# Substitutions in a minibinder against a DUF1573 domain-containing protein

The target was a DUF1573 domain-containing protein.

Target sequence: MKTLKSLTALSLGTLCLAFNTQVIAKEATPAKASQATQQVAKASDNIDKYLAINIGNREMVVDENGQALSAFKHEITNIGQKPIKNIQWVGVYVNNRKVIYSQDMQINLETPLQPGKSININLQIPFVQLAEDARKVFMNQQEKIDVYPIERVILFGDKTVLSDR

Starting binder sequence: MLFNRKRRWLTLRIRLKSGSSSSSSSGTSISVEYLDGEWITIRISIDDGSKDEEIARYVEEKILP

Here is the predicted structure of the unmutated complex.
Amino acid sequence: MKTLKSLTALSLGTLCLAFNTQVIAKEATPAKASQATQQVAKASDNIDKYLAINIGNREMVVDENGQALSAFKHEITNIGQKPIKNIQWVGVYVNNRKVIYSQDMQINLETPLQPGKSININLQIPFVQLAEDARKVFMNQQEKIDVYPIERVILFGDKTVLSDR
Amino acid sequence: MLFNRKRRWLTLRIRLKSGSSSSSSSGTSISVEYLDGEWITIRISIDDGSKDEEIARYVEEKILP
């Protein structure tokens, strides 16, 4: 039986709370309370507890004008407990461990996105917009392109801000 | 001139119904697959397709496995 131990460090303990995500040991001393001290030392606000941005595999499509595009479906979900008014991130496109393209994104919601709700967006990027080296990768269906949302900023409906910069 | 990059933004304001979508005249487009009855504003950068080199280095060094 192979146990991965690393949950956030645990060390321990934690861990508790995110048992679906945690570490553990034989001492399992959740009372290690060390997590409490870790909160004092590191301020562990984690944007991943409030926002999920899932970006699908590249799809190639042709628009109504015959222009070839790469499309990336985004599902953006409020997984926290507070309404979200604005979301910013940078989409970073990676092929073979190299960043080939990046794009700044911002969504402002007149009615805030409620806990548990999602927005589905299909972002379409024409090949002609890309620099030549990125374009070659995007145009080759055999190349894998993974997209990472980084530098995320959330503005909540109560006007507080969380960022992972 | 490295920091004289102008960011050009496509800004869409859409009142969504099932299946709504929008596109830009610059060729980059976005279609939105629905948030009932609400207005949503989306801004995306439409720079020359380049990457931010500082971000690229950070991601390659610190984020990728």

All structures and outcomes here come from computational prediction, and none has been confirmed by experiment.

## The binder's strands and connecting loops

Against the target, the W9→E/I30→V mutant was predicted to perform on par with the starting design, which remained the baseline, the best design so far. The substitutions put an acid in place of an aromatic ring on the binder's first strand and shortened a hydrophobic loop residue. Neither design could be placed reliably on the target, so there were no contacts to compare.

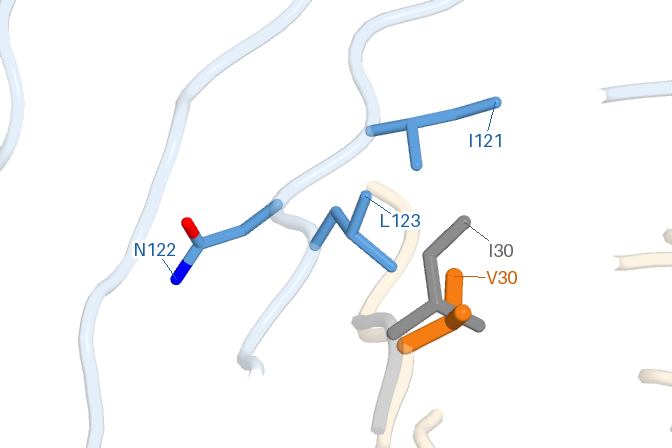
I30→V near target I121, N122 and L123, with the old binder overlaid on the new pose, the old side chain gray, the new one orange and target residues blue. Dashes in these pictures mark polar contacts in a single prediction; a bond that most other predictions lack is treated as absent in the text.

The binder bearing R43→Q/G49→A performed like the baseline in the prediction. Unlike the baseline, it had definable contacts. Q43, on the third strand, paired backbone to backbone with target Q106 and made a further hydrogen bond to it, while the backbone of loop residue A49 bonded to target S102. These contacts brought no overall gain, and the substitutions were not kept.

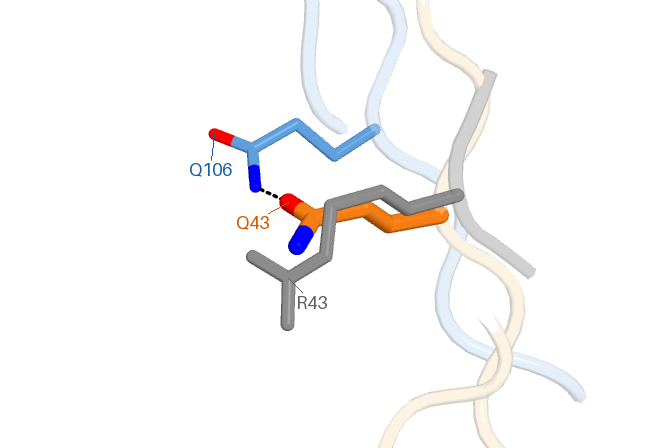
R43→Q beside target Q106.

Modelled with the target, the S29→T/E33→T mutant seemed no different as a binder. Threonine added a methyl group in a loop and replaced a charged residue on the second strand. Although its branched side chain generally suits strands, the binding position stayed uncertain and the baseline stood.

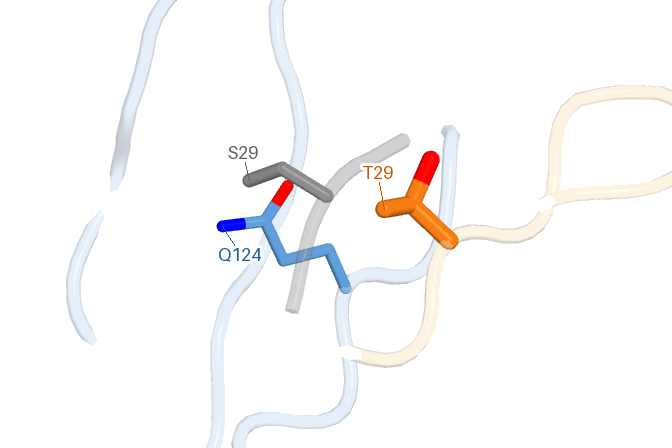
S29→T beside target Q124.

The E33→P/S50→E/L64→K mutant was predicted to perform worse than the baseline and was discarded. Proline removed a backbone hydrogen bond donor from the second strand, and the other substitutions placed charges in loops. Any of them could have been costly, but without a dependable model of either complex the cause was unclear.

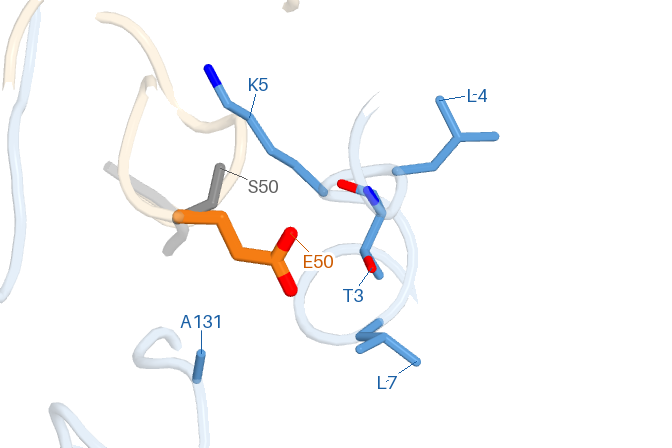
S50→E with target T3, L4, K5, L7 and A131, the old binder overlaid on the new pose.

The binder bearing K51→P outperformed the baseline in the prediction and replaced it. Where the lysine had no assignable contacts, the proline packed against target V99 and I100 in a now well-defined complex. Its compact, nonpolar ring suited these hydrophobic neighbours, and it may also have stiffened the loop leading into the binder's helix.

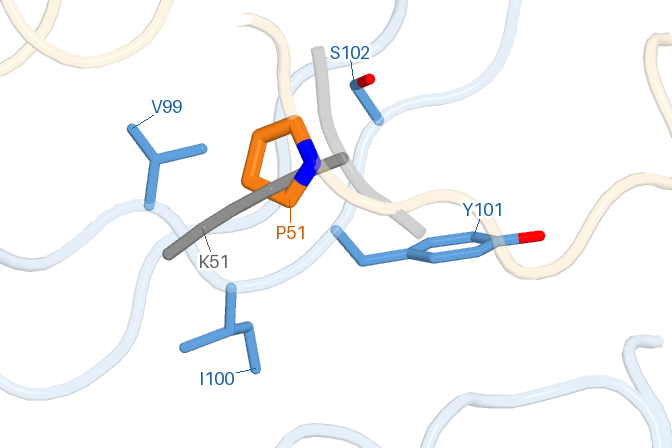
K51→P with target V99, I100, Y101 and S102.

## The third strand, the helix and nearby loops

In its modelled complex, the I44→F mutant seemed to bind about as well as the baseline. Isoleucine on the third strand had packed against target M105, and phenylalanine did the same. The flexible, nonpolar methionine apparently accommodated either shape, and I44 was retained.

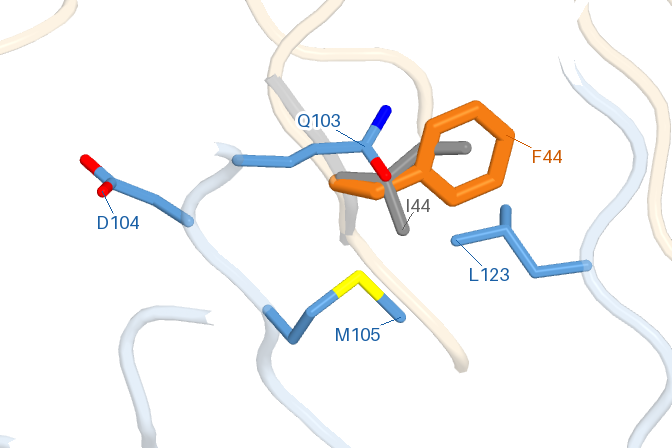
I44→F with target Q103, D104, M105 and L123.

Against the target, A56→Q was computed to be on par with the baseline and was not adopted. Like alanine, the glutamine packed from the helix onto target V99, and it also hydrogen bonded to the backbone of target R97 and V99. The pose shifted, bringing binder I55 onto target V99 and binder Y58 and I63 onto target I150. Binder E60, however, lost its contacts with target K98 and V99, so gains and losses may have cancelled.

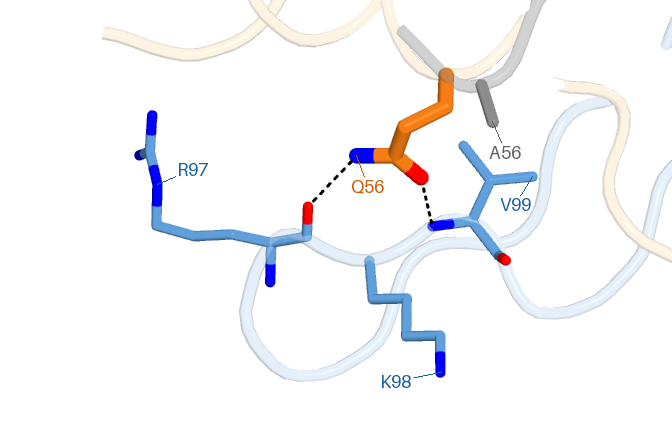
A56→Q with target R97, K98 and V99.

The binder bearing R43→F/D48→S was predicted to underperform the baseline. R43 had paired through its backbone with target Q106, and D48 had rested against target A131. With an aromatic ring on the strand and a smaller residue in the loop, the binder no longer had a reliable placement. The loss could not be assigned to either substitution, and both were dropped.

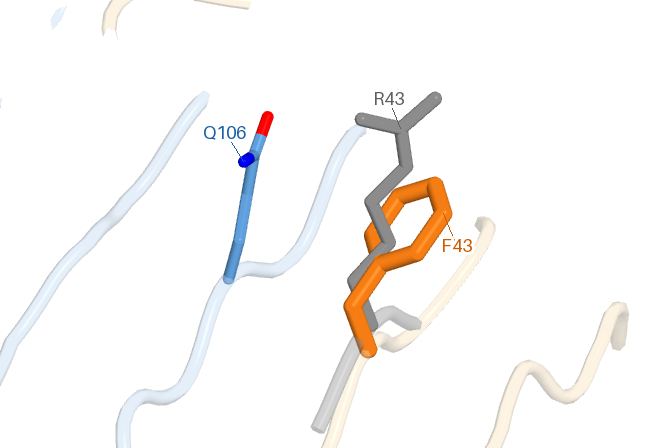
R43→F beside target Q106, with the mutant overlaid on the baseline's pose.

The D47→Y/D48→E mutant appeared to be a weaker binder when modelled, and it was set aside. D47 had only grazed target Q129, while D48 lay against target A131. Both replacements were larger, and the position of the binder became uncertain. Crowding of this loop was one possible cause, though the old contacts did not establish it.

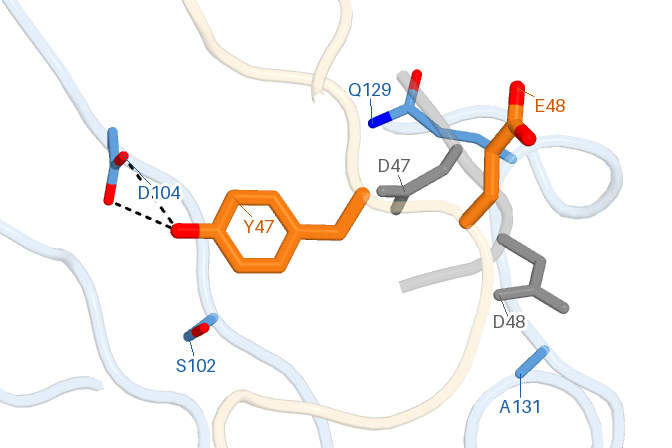
D47→Y/D48→E with target S102, D104, Q129 and A131.

The S29→Q/G49→T mutant was expected to perform worse against the target, so the baseline stayed. S29 had hydrogen bonded to target Q124, partly through backbone pairing, and G49 had paired with the backbone of target S102. The mutant could not be placed with confidence. Alanine at 49 had earlier been compatible with a bond to target S102, so branched threonine may have been too bulky, but Q29 could equally have been responsible.

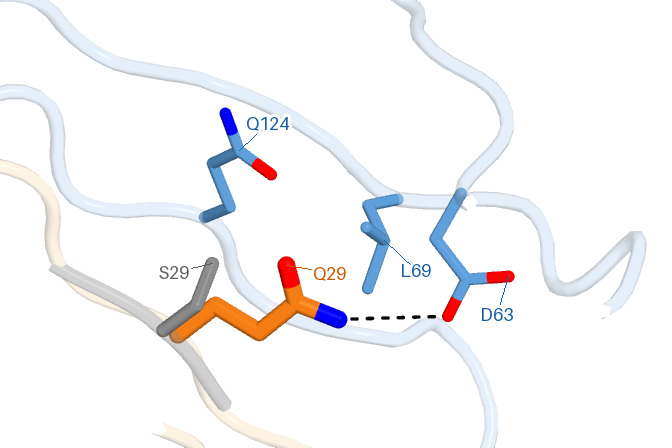
S29→Q with target D63, L69 and Q124.

## The binder's sheet along the target's strands

The binder bearing W9→Y/Y34→I/W39→P outperformed the baseline by a large predicted margin and became the new baseline. W9 had packed against target D104, and tyrosine kept that packing while adding a hydrogen bond, an interaction well suited to a hydroxyl facing a carboxylate. Position 34 went from brushing target S118 and I119 to brushing I119, N120 and I121. P39 only skimmed target E110, giving up the packing and backbone pairing of W39.

The pose also shifted. Backbone pairing with target Q124 passed from binder S29 to S31, binder I30 moved from target I121 to Q129, and binder T28 met target V128. A better alignment of the strands may have contributed, but no mutant separated the effects of these substitutions.

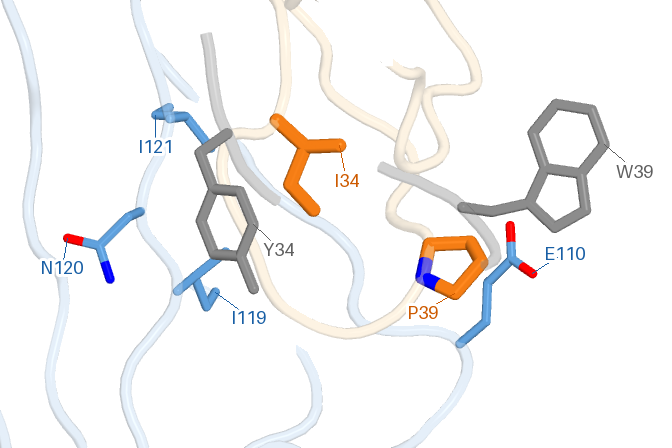
Y34→I and W39→P with target E110, I119, N120 and I121, the old binder overlaid on the new pose.

Modelled in the complex, T41→Q seemed no different from the baseline and was not kept. Both residues paired with the backbone of target N108, although the mutant lost the packing of binder E38 on target T111. Because the pairing used main-chain atoms, either polar side chain could apparently support it.

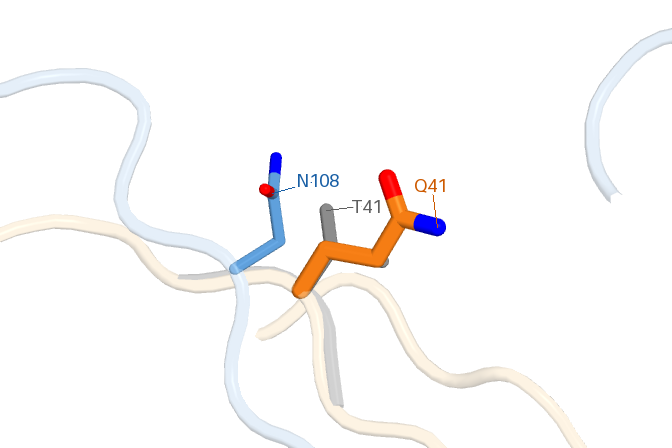
T41→Q beside target N108, with the old binder overlaid on the new pose.

Against the target, the R43→S mutant was predicted to perform far worse than the baseline and was rejected. The backbone partner of position 43 changed from target Q106 to N108, and binder T41 moved along to target E110. The third strand had thus slipped out of its previous register. Binder I30 gained packing on target I125, but binder R7 lost its salt bridge and packing with target D104, and binder Y9 lost its hydrogen bond there.

Glutamine at 43 had paired with target Q106, whereas the mutant containing phenylalanine had fared worse. A long polar side chain may therefore help to set the register, though both earlier mutants carried another substitution.

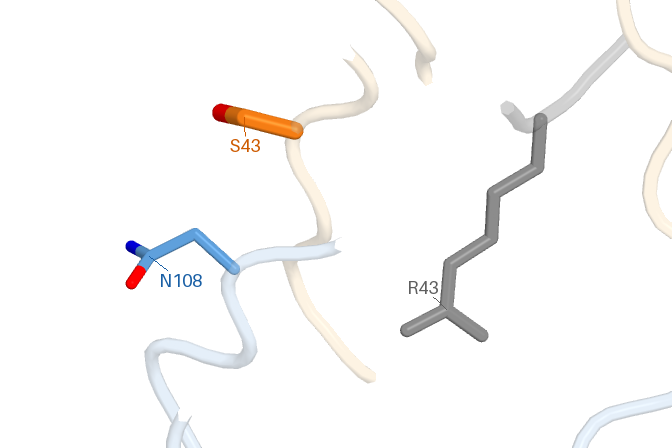
R43→S beside target N108, with the old binder overlaid on the new pose.

## The helix, the second strand and the amino terminus

The binder bearing I55→A underperformed the baseline in the prediction and was not carried forward. From the helix, I55 had lightly touched target V92, I150 and E151, and alanine no longer reached V92. Binder P51 gained packing on target Y101, but binder T28, E33 and E38 lost theirs on target V128, N122 and T111, respectively. These scattered losses suggested that isoleucine's bulk helped to support the binder's overall shape.

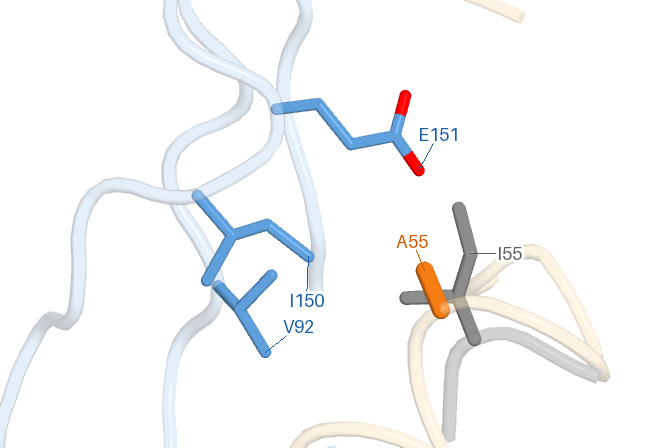
I55→A with target V92, I150 and E151.

The V32→R mutant was seemingly a weaker binder in the model, and valine was retained. V32 had packed against target I121 and L123, whereas arginine found no stable partner. The pose shifted, breaking the backbone pairing of binder S31 with target Q124. New contacts, including binder I40 on target L109 and binder I42 on target I121, did not compensate. A long, charged side chain was probably a poor match for this hydrophobic patch.

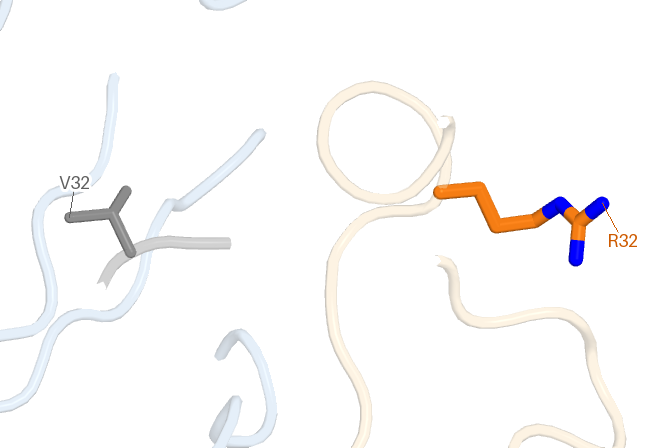
V32→R, with the old binder overlaid on the new pose and no target residue close enough to be drawn.

The L2→W mutant was predicted to perform on par with the baseline, which was kept. Neither side chain made lasting contact with the target, so the larger ring apparently had nothing to exploit. Elsewhere, binder S29 gained packing on target P126 as binder T28 lost it on target V128.

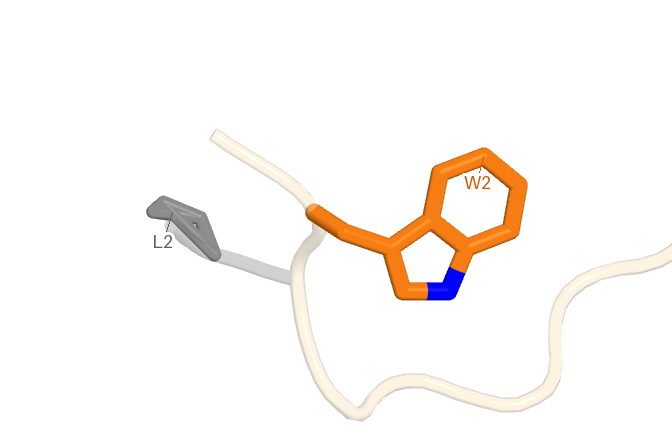
L2→W, with the old binder overlaid on the new pose and no target residue near enough to be shown.

The binder bearing E33→T/I44→F was computed to outperform the baseline and took its place. T33 preserved the backbone pairing with target N122 but lost the glutamate's packing there and its hydrogen bond to target Q124. F44 made only light contact with target Q103, D104 and M105, where isoleucine had packed on M105. The new contacts lay elsewhere: binder R13 met target E110, binder I30 met target I125, and binder S45 hydrogen bonded to target Q103.

The substitutions may have acted indirectly, by adjusting how the strands lay. Each had appeared in a neutral mutant of an earlier baseline, and neither was tested alone on this one, so the credit could not be divided.

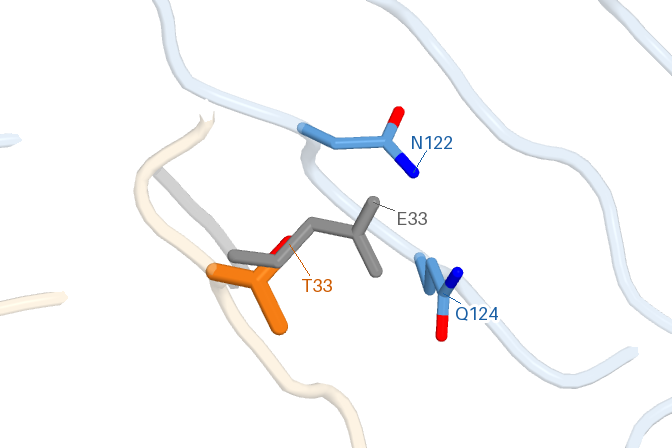
E33→T with target N122 and Q124.

Modelled with the target, the F3→W/D36→F mutant seemed to bind more weakly, and it was discarded. F3 had nestled against target Q88, D104, M105 and Q106, whereas tryptophan packed on target R165 instead. F36 kept the aspartate's packing on target N120 and added backbone pairing. Binder R5 gained a salt bridge to target D104, but binder R13 and T41 lost contacts with target E110, and binder I30 left target I125. Tryptophan may have been too large for the F3 site, although its effect was not isolated.

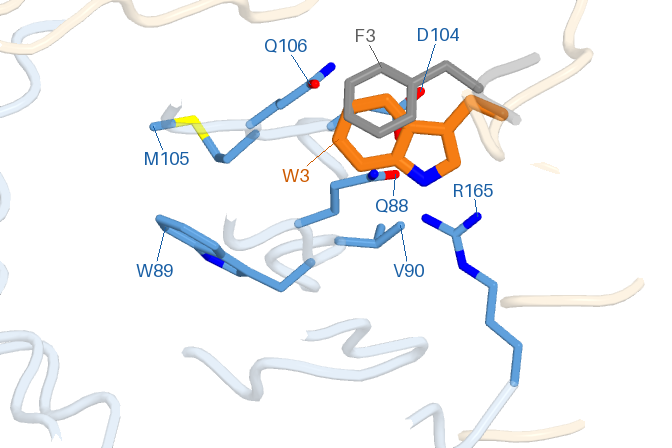
F3→W with target Q88, W89, V90, D104, M105, Q106 and R165.

## What the target wants from a binder

The best design carried W9→Y/E33→T/Y34→I/W39→P/I44→F/K51→P. It was predicted to be far better than the starting design, with a confidently modelled interface.

Final binder sequence: MLFNRKRRYLTLRIRLKSGSSSSSSSGTSISVTILDGEPITIRFSIDDGSPDEEIARYVEEKILP

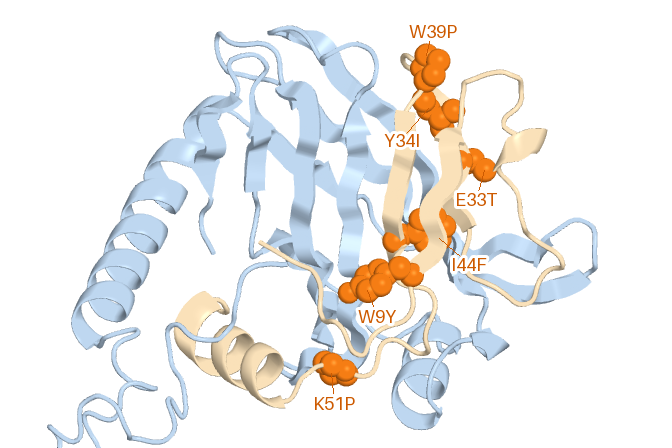
The whole final complex, with the target pale blue, the binder pale orange and the side chains that differ from the start as orange spheres.

The predictions favored a binder that paired with the target's strands in a particular register. Binder S31, T33 and L35 paired with target Q124, N122 and N120, while binder T41, R43, S45 and G49 paired with target N108, Q106, D104 and S102. Although these were backbone bonds, side chains still mattered, and arginine was strongly preferred to serine at 43.

Around this framework, the models favored hydrogen bond donors and positive charge facing the target's acids, with binder R7 and Y9 at target D104 and binder R13 at target E110. Nonpolar surfaces took nonpolar partners: binder V32 on target I121, binder I40 and I42 on target I107, and binder P51 on target V99 and I100. Binder V59, I63 and L64 extended this packing across target V92, V94, Y148 and I150.

The predictions argued against arginine at binder position 32 and against trimming binder R43 or I55. Less certainly, because the substitutions came in combinations, they disfavored enlarging binder F3 or the loop residues at 47 to 49. Extra contacts alone were a poor guide, since several mutants gained them without any predicted improvement.